# Substitutions in a minibinder against an acyl-CoA thioester hydrolase

The target is an acyl-CoA thioester hydrolase from Marinilabiliaceae.

Target sequence: MRFSDVDGFGHINNGVYNDYYDLGRMYYMRDVLGWLPGDPARDDQLVVVHTETDFFRQIFLGQSIYVLTSVVDLGNRSLKMHQWLIEEGTDQPLSVCKSVMSCFRRSTGTSFPLPDEWRKAINNFETPR

Starting binder sequence: MDFILKILLEKLVKNGKEWVLIIFEGVKAEEVEEVVKEVVKAIEEAQKKNPNIKIKFSIEVRPYDDGKYADIFVALLILN

Modelled complex:
Amino acid sequence: MRFSDVDGFGHINNGVYNDYYDLGRMYYMRDVLGWLPGDPARDDQLVVVHTETDFFRQIFLGQSIYVLTSVVDLGNRSLKMHQWLIEEGTDQPLSVCKSVMSCFRRSTGTSFPLPDEWRKAINNFETPR
Amino acid sequence: MDFILKILLEKLVKNGKEWVLIIFEGVKAEEVEEVVKEVVKAIEEAQKKNPNIKIKFSIEVRPYDDGKYADIFVALLILN
Repeated sequence: MRFSDVDGFGHINNGVYNDYYDLGRMYYMRDVLGWLPGDPARDDQLVVVHTETDFFRQIFLGQSIYVLTSVVDLGNRSLKMHQWLIEEGTDQPLSVCKSVMSCFRRSTGTSFPLPDEWRKAINNFETPR
Repeated sequence: MDFILKILLEKLVKNGKEWVLIIFEGVKAEEVEEVVKEVVKAIEEAQKKNPNIKIKFSIEVRPYDDGKYADIFVALLILN
């Protein structure tokens, strides 16, 4: 039995926040780009190369929370994401995460330019038409 | 829970294109099926109320090791 699950203890460690942000990035890529990170059939990957996380308040068990994920900048070989962990019922973020993902080929470990198809998919989603 | 999700969906629809991950933390195992049904119902009602948008979603249930609780993750893609 985990104390945080049954006795009203809140989530108390930064690892939980990072897991939520990782899930947010994973599902964003699936939903916007059409593929999951780590697919063994793909040589072309987006990998996290940098993160900065701030948290402002602890998450307590039983709170409704949600993660917002946006691509805020498209570079030549990378992109920047901003993510917010937000308590439902308020407009106040509980945490913010800024990250950089880079395009790497799994077979060579070298970078490549962001493919036009990925750039178009992200732009279609993020930029108003 | 329906009330909370409904309010969130109304906010997200106003924002236009949006992606969000909603997290239901520590749900009792015997309540998971009902929570999932209520989430689906709320999304369907939001889609009917807003026929000009497209709501795509997925739901993942991750049980805790003790089998008594689970987390529920709802990924929503909203296209306007």

All structures and binding effects described here are computed, and none has been measured.

## Trial 1: L21N

The starting design is the first template. In its first strand, L21 packs against target L23, Y27 and V67 and shares a backbone hydrogen bond with V67. What does L21N do?

Result: The substitution is predicted to be deleterious, and no reliable bound pose emerges. Asparagine could still pair through its backbone, so the likely problem is a polar amide on a hydrophobic patch.

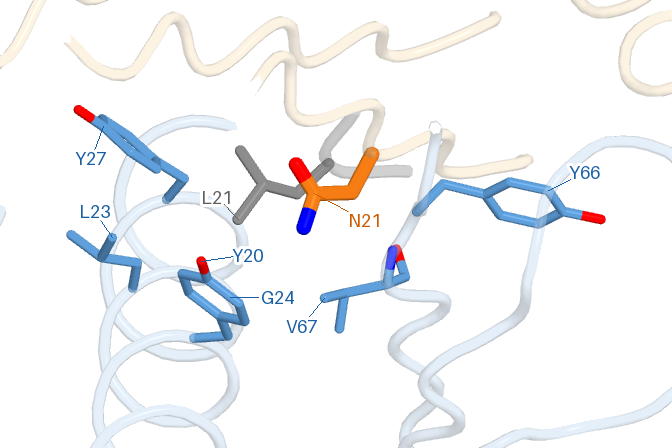
L21N laid onto the template's pose near target L23, Y27 and V67, with the old side chain gray, the new one orange and target residues blue. Dashes in these pictures mark polar contacts in a single prediction; the text counts only contacts that most of the models share.

## Trial 2: S58G

Binder S58, in the second strand, hydrogen-bonds to target R30. How does S58G fare?

Result: Computed binding goes down, and the binder's placement becomes uncertain. Glycine has no hydroxyl to offer the arginine, and its flexibility may also loosen the strand.

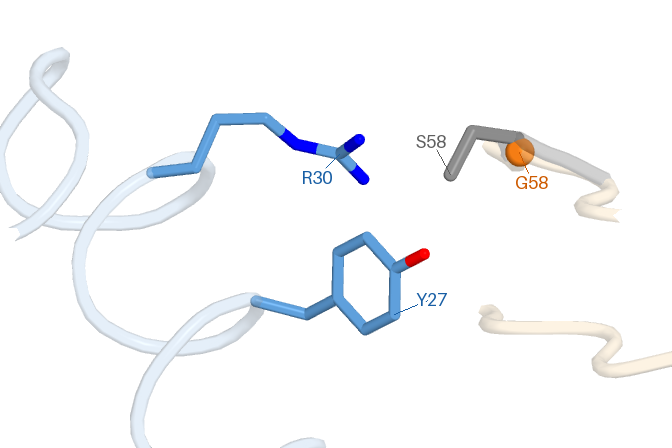
S58G laid onto the template's pose, with target Y27 and R30.

## Trial 3: F24R

Binder F24, in the first strand, has no consistent contact with the target. What follows from F24R?

Result: The variant is predicted to bind far more tightly and becomes the template. R24 forms a salt bridge with target E88, which binder L8 now touches too, while binder L77 loses contact with target D31. The gain probably comes from a long, positive side chain reaching a carboxylate that phenylalanine left unused.

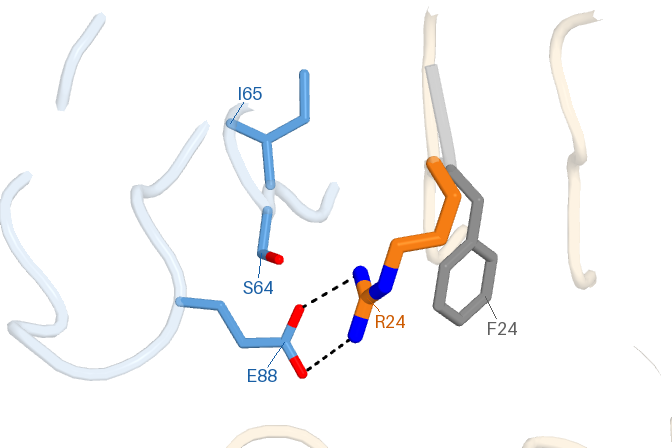
F24R with target S64, I65 and E88.

## Trial 4: K11P

On the binder's first helix, K11 lies against target D91 and forms a salt bridge with it. What is the effect of K11P?

Result: The modelled interface deteriorates sharply, with no dependable pose. Proline removes the charge and, lacking a backbone NH, probably disrupts the helix as well.

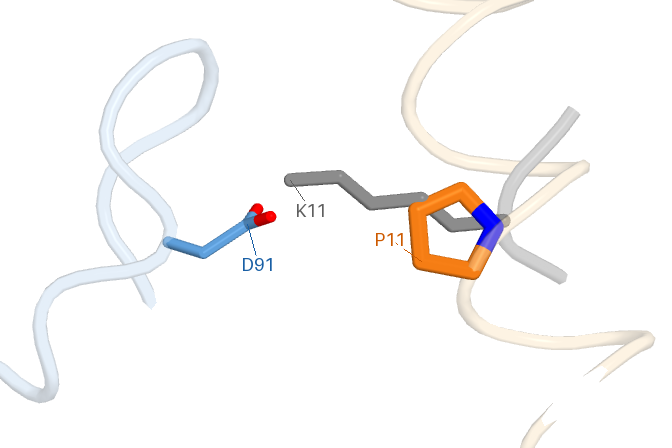
K11P with target D91.

## Trial 5: D71P

Binder D71 sits in a loop and makes no lasting target contact. How does D71P compare with the template?

Result: It comes out ahead in the prediction and is carried forward. P71 makes no lasting contact either, so the contacts do not explain the gain. Proline may stiffen the loop in a useful shape.

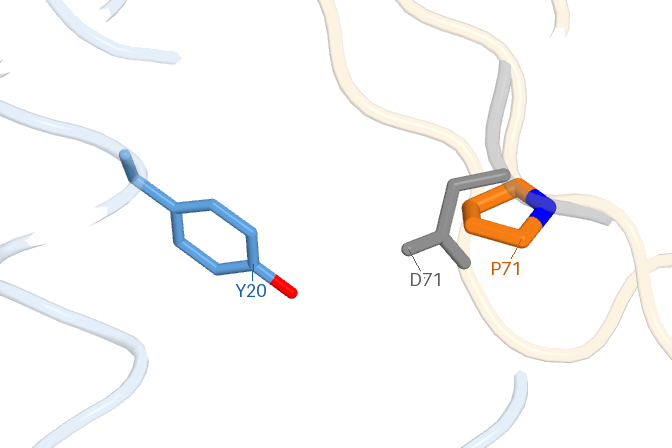
D71P with target Y20.

## Trial 6: K17R + R24P + Y64R

Binder loop residue K17 touches target F125 and R129 and hydrogen-bonds to R129 and the backbone of N124. Binder R24 pairs with target E88, and Y64, in another loop, rests on target M1 and F3. What do these substitutions do together?

Result: The combination is predicted to be strongly deleterious and yields no trustworthy pose. R24P is a plausible cause, since it removes the salt bridge and puts proline in a strand, but its share cannot be separated from the others.

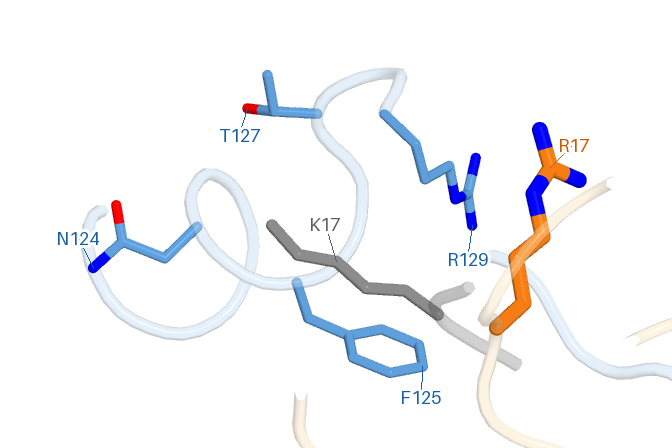
K17R laid onto the template's pose, with target N124, F125, T127 and R129.

## Trial 7: M1F + Y64L + Y69I

Binder M1 has no regular target contact. In the binder's loops, Y64 touches target M1 and F3, and Y69 touches target F3 and L61. What happens when all three change?

Result: Computed binding falls steeply, and the complex has no well-defined arrangement. Leucine and isoleucine may fit this hydrophobic patch less well than flat rings, though no single substitution can be blamed.

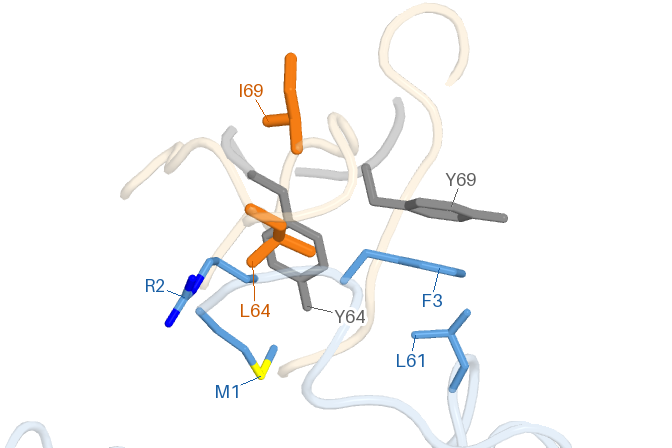
Y69I and Y64L laid onto the template's pose, with target M1, F3 and L61.

## Trial 8: I78L

Binder I78, in the third strand, only grazes target F125. Does I78L matter?

Result: The variant is predicted to bind more weakly. L78 has no persistent target contact, and target E88 loses both its packing with binder L8 and its salt bridge with binder R24. The effect looks indirect: beta-branched isoleucine suits strands, and leucine may shift the binder's internal packing.

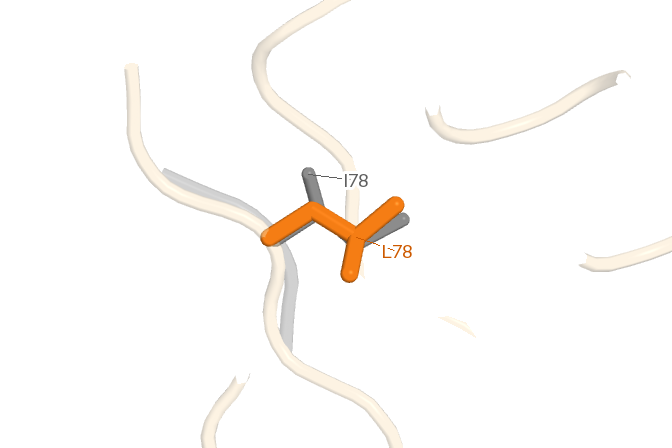
I78L, with no target residue close enough to be drawn.

## Trial 9: L8F

From the binder's first helix, L8 packs against target Y66 and E88. What does L8F bring?

Result: It comes out far behind in the prediction. F8 still touches target Y66, but its contact with E88 and the salt bridge from binder R24 are gone. Binder E25 gains a backbone hydrogen bond with target Q63, and binder L77 touches target D31 again, without making up the loss. The bulkier ring probably nudges the binder away from E88.

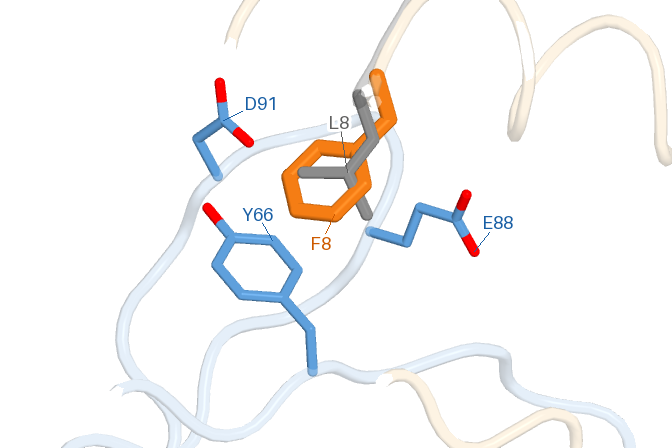
L8F with target Y66, E88 and D91.

## Trial 10: I22P + E25N + R62K

In the binder's first strand, I22 brushes target I65, Y66 and E88. Binder loop residue E25 touches target I12 and Y20, hydrogen-bonds to Y20 and pairs its backbone with G62. Binder R62, also in a loop, lightly touches target L23, M26 and Y27. How does this set fare?

Result: The modelled interface deteriorates greatly, leaving no credible pose. Proline could distort the strand that pairs with the target, and asparagine is shorter than glutamate and uncharged, but the individual effects are unresolved.

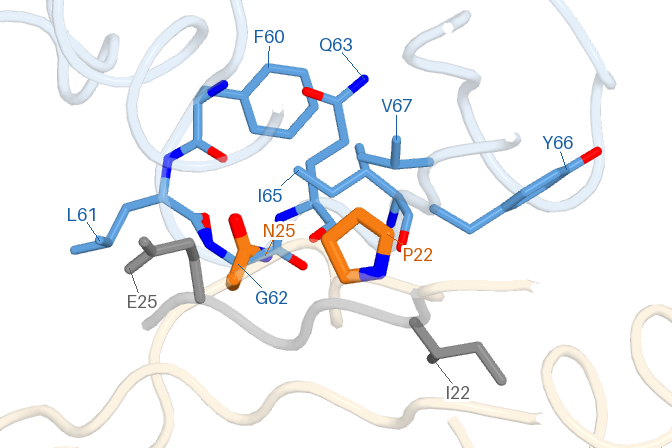
E25N and I22P laid onto the template's pose, with target G62, I65, Y66 and V67.

## Trial 11: E60Y

Binder E60, in the second strand, hydrogen-bonds to target Y27. What changes with E60Y?

Result: Computed binding goes down. Y60 lies against target Y27 and hydrogen-bonds to target R30, but the original hydrogen bond is lost. A carboxylate may be the better partner for the tyrosine hydroxyl, especially with an arginine nearby.

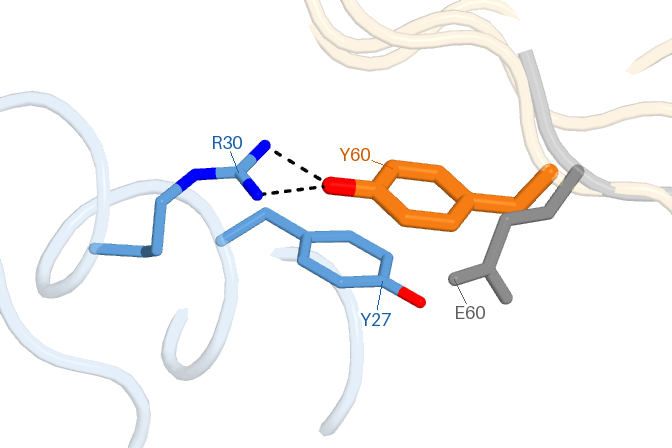
E60Y with target Y27 and R30.

## Trial 12: I4A + W19N + D66Y

Binder I4, on the first helix, touches target E88. Binder W19, in the first strand, covers target G24, Y27, Y28, D31, T69 and F125 and hydrogen-bonds to D31. Binder loop residue D66 skims target F3. What is their combined effect when substituted?

Result: The set is predicted to be beneficial and gives the new template. N19 keeps contact with target Y28 and F125 and forms a backbone hydrogen bond with target T69. Binder A4 only grazes target E88, and the binder's new Y66 has no stable contact. Binder E60, L77 and N80 gain packing against target Y27, D31 and R129, respectively.

A smaller residue at position 19 may let the strand settle closer and extend its pairing, although the credit cannot be assigned to one substitution.

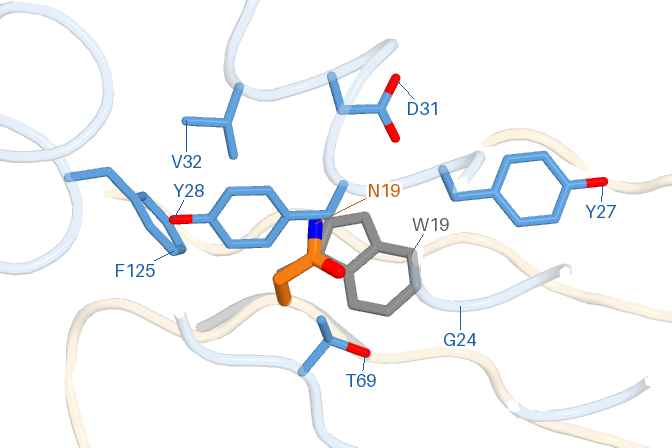
W19N with target Y27, Y28, D31, T69 and F125.

## Trial 13: E25R + A75P + L77N

Binder E25 now touches target M1 and Y20 and hydrogen-bonds to Y20. In the binder's third strand, A75 rests on target Y27, and L77 on target D31 and F125. How does the triple substitution compare?

Result: It falls far behind in the prediction, with no settled pose. A reversed charge, a proline in a strand and the loss of a hydrophobic side chain could each contribute.

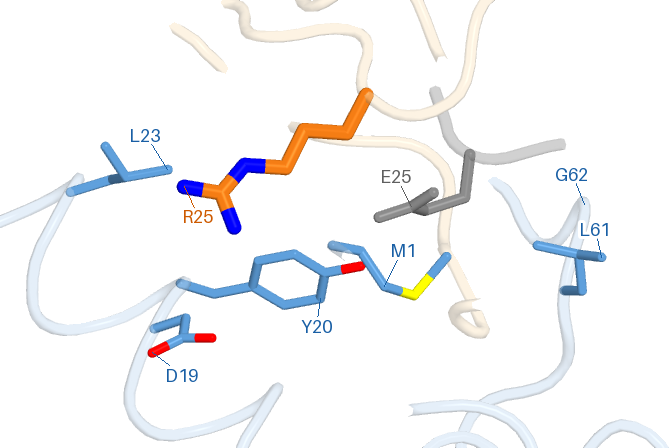
E25R laid onto the template's pose, with target M1, D19, Y20 and L23.

## Trial 14: E25R

What does E25R do alone, at the binder loop position that touches target M1 and hydrogen-bonds to target Y20?

Result: Binding is predicted to be much weaker, and the pose is again uncertain. This substitution is therefore enough to cause a large loss. Arginine probably cannot replace glutamate as an acceptor for the tyrosine hydroxyl, and it may crowd the site.

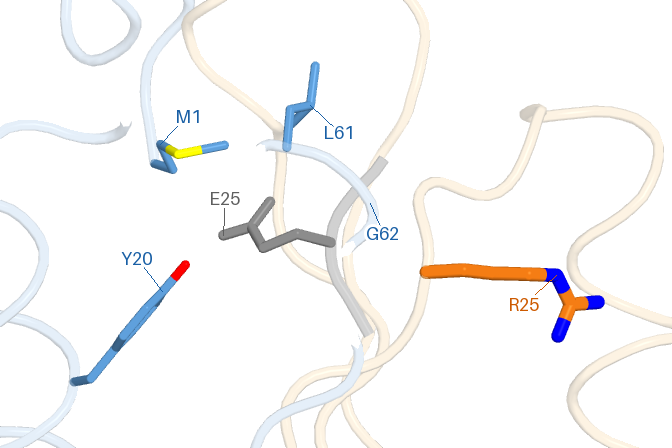
E25R laid onto the template's pose, with target M1, Y20, L61 and G62.

## Trial 15: A75P

Binder A75 presents its methyl group to target Y27. What does A75P do alone?

Result: It is predicted to be highly deleterious, with no convincing pose. Proline likely interrupts the hydrogen bonding of the binder's own sheet. Trial 13 thus held two separately damaging substitutions, and the effect of L77N remains unknown.

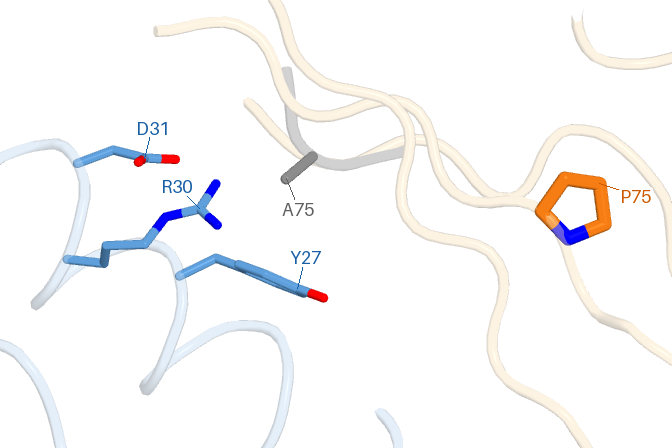
A75P laid onto the template's pose, with target Y27, R30 and D31.

## Trial 16: K11N

Binder K11 still forms its salt bridge with target D91. How does K11N fare?

Result: The modelled interface deteriorates, and N11 has no consistent target contact. Asparagine is probably too short to reach D91, and it lacks the charge. The larger loss with proline, on an earlier template, fits added damage to the helix.

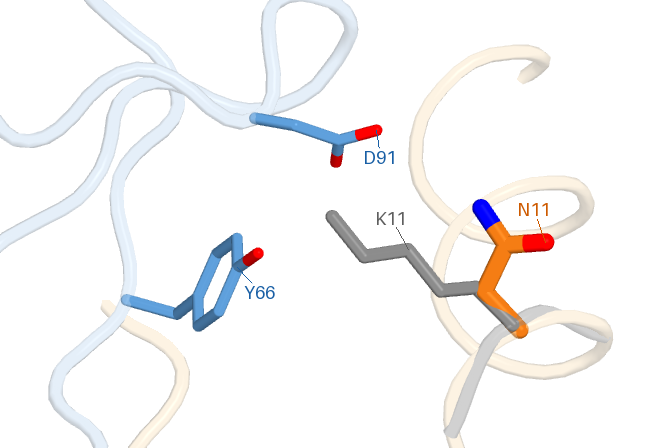
K11N with target Y66 and D91.

## Trial 17: R24S

Binder R24 holds its salt bridge with target E88. What follows from R24S?

Result: Computed binding drops sharply. S24 merely brushes target S64. Binder A4 and the backbone of binder L5 pick up contacts with target E88, but these do not compensate. Together with trial 3, this points to the charge and reach of arginine as what counts here.

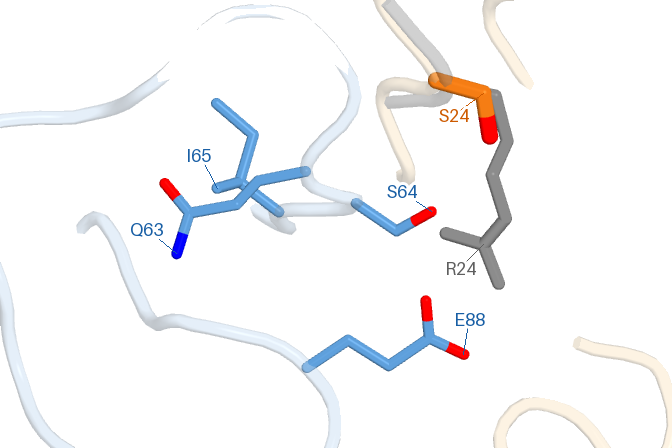
R24S with target Q63, S64, I65 and E88.

## The final design

The best design is the template from trial 12, carrying I4A, W19N, F24R, D66Y and D71P. It is predicted to bind far more tightly than the start, with a confidently modelled interface.

Final binder sequence: MDFALKILLEKLVKNGKENVLIIREGVKAEEVEEVVKEVVKAIEEAQKKNPNIKIKFSIEVRPYDYGKYAPIFVALLILN

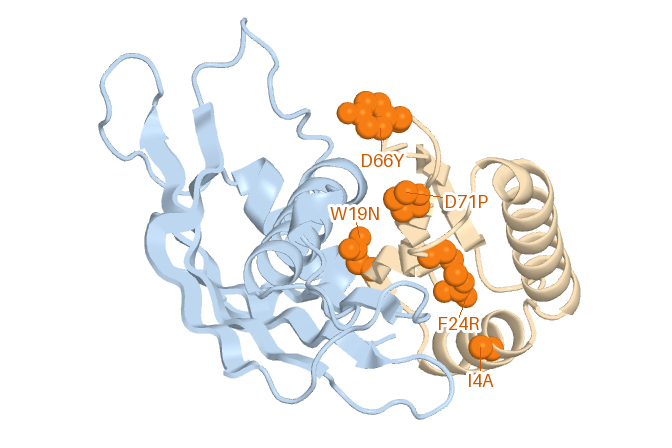
The final complex, with the target pale blue, the binder pale orange and side chains that differ from the start as orange spheres.

## What this target wants from a binder

The predictions favor a strand whose backbone at binder positions 19, 21 and 23 pairs with target T69, V67 and I65. Position 21 prefers hydrophobic leucine to asparagine, while position 19 can do without a large ring. Binder V20, I23, F73, A75, L77 and L79 supply further nonpolar packing across target Y20, L23, Y27, Y66, L68 and F125.

Around this core, the predictions favor long, positive side chains at binder positions 24 and 11, facing target E88 and D91. They also favor glutamates at positions 25 and 60 for target Y20 and Y27, and serine at position 58 for target R30.

They argue against reversing the charge at binder position 25, putting a bulky ring at position 8, and swapping isoleucine for leucine at position 78. Proline is favored at loop position 71, but is best kept out of the first helix and the strands.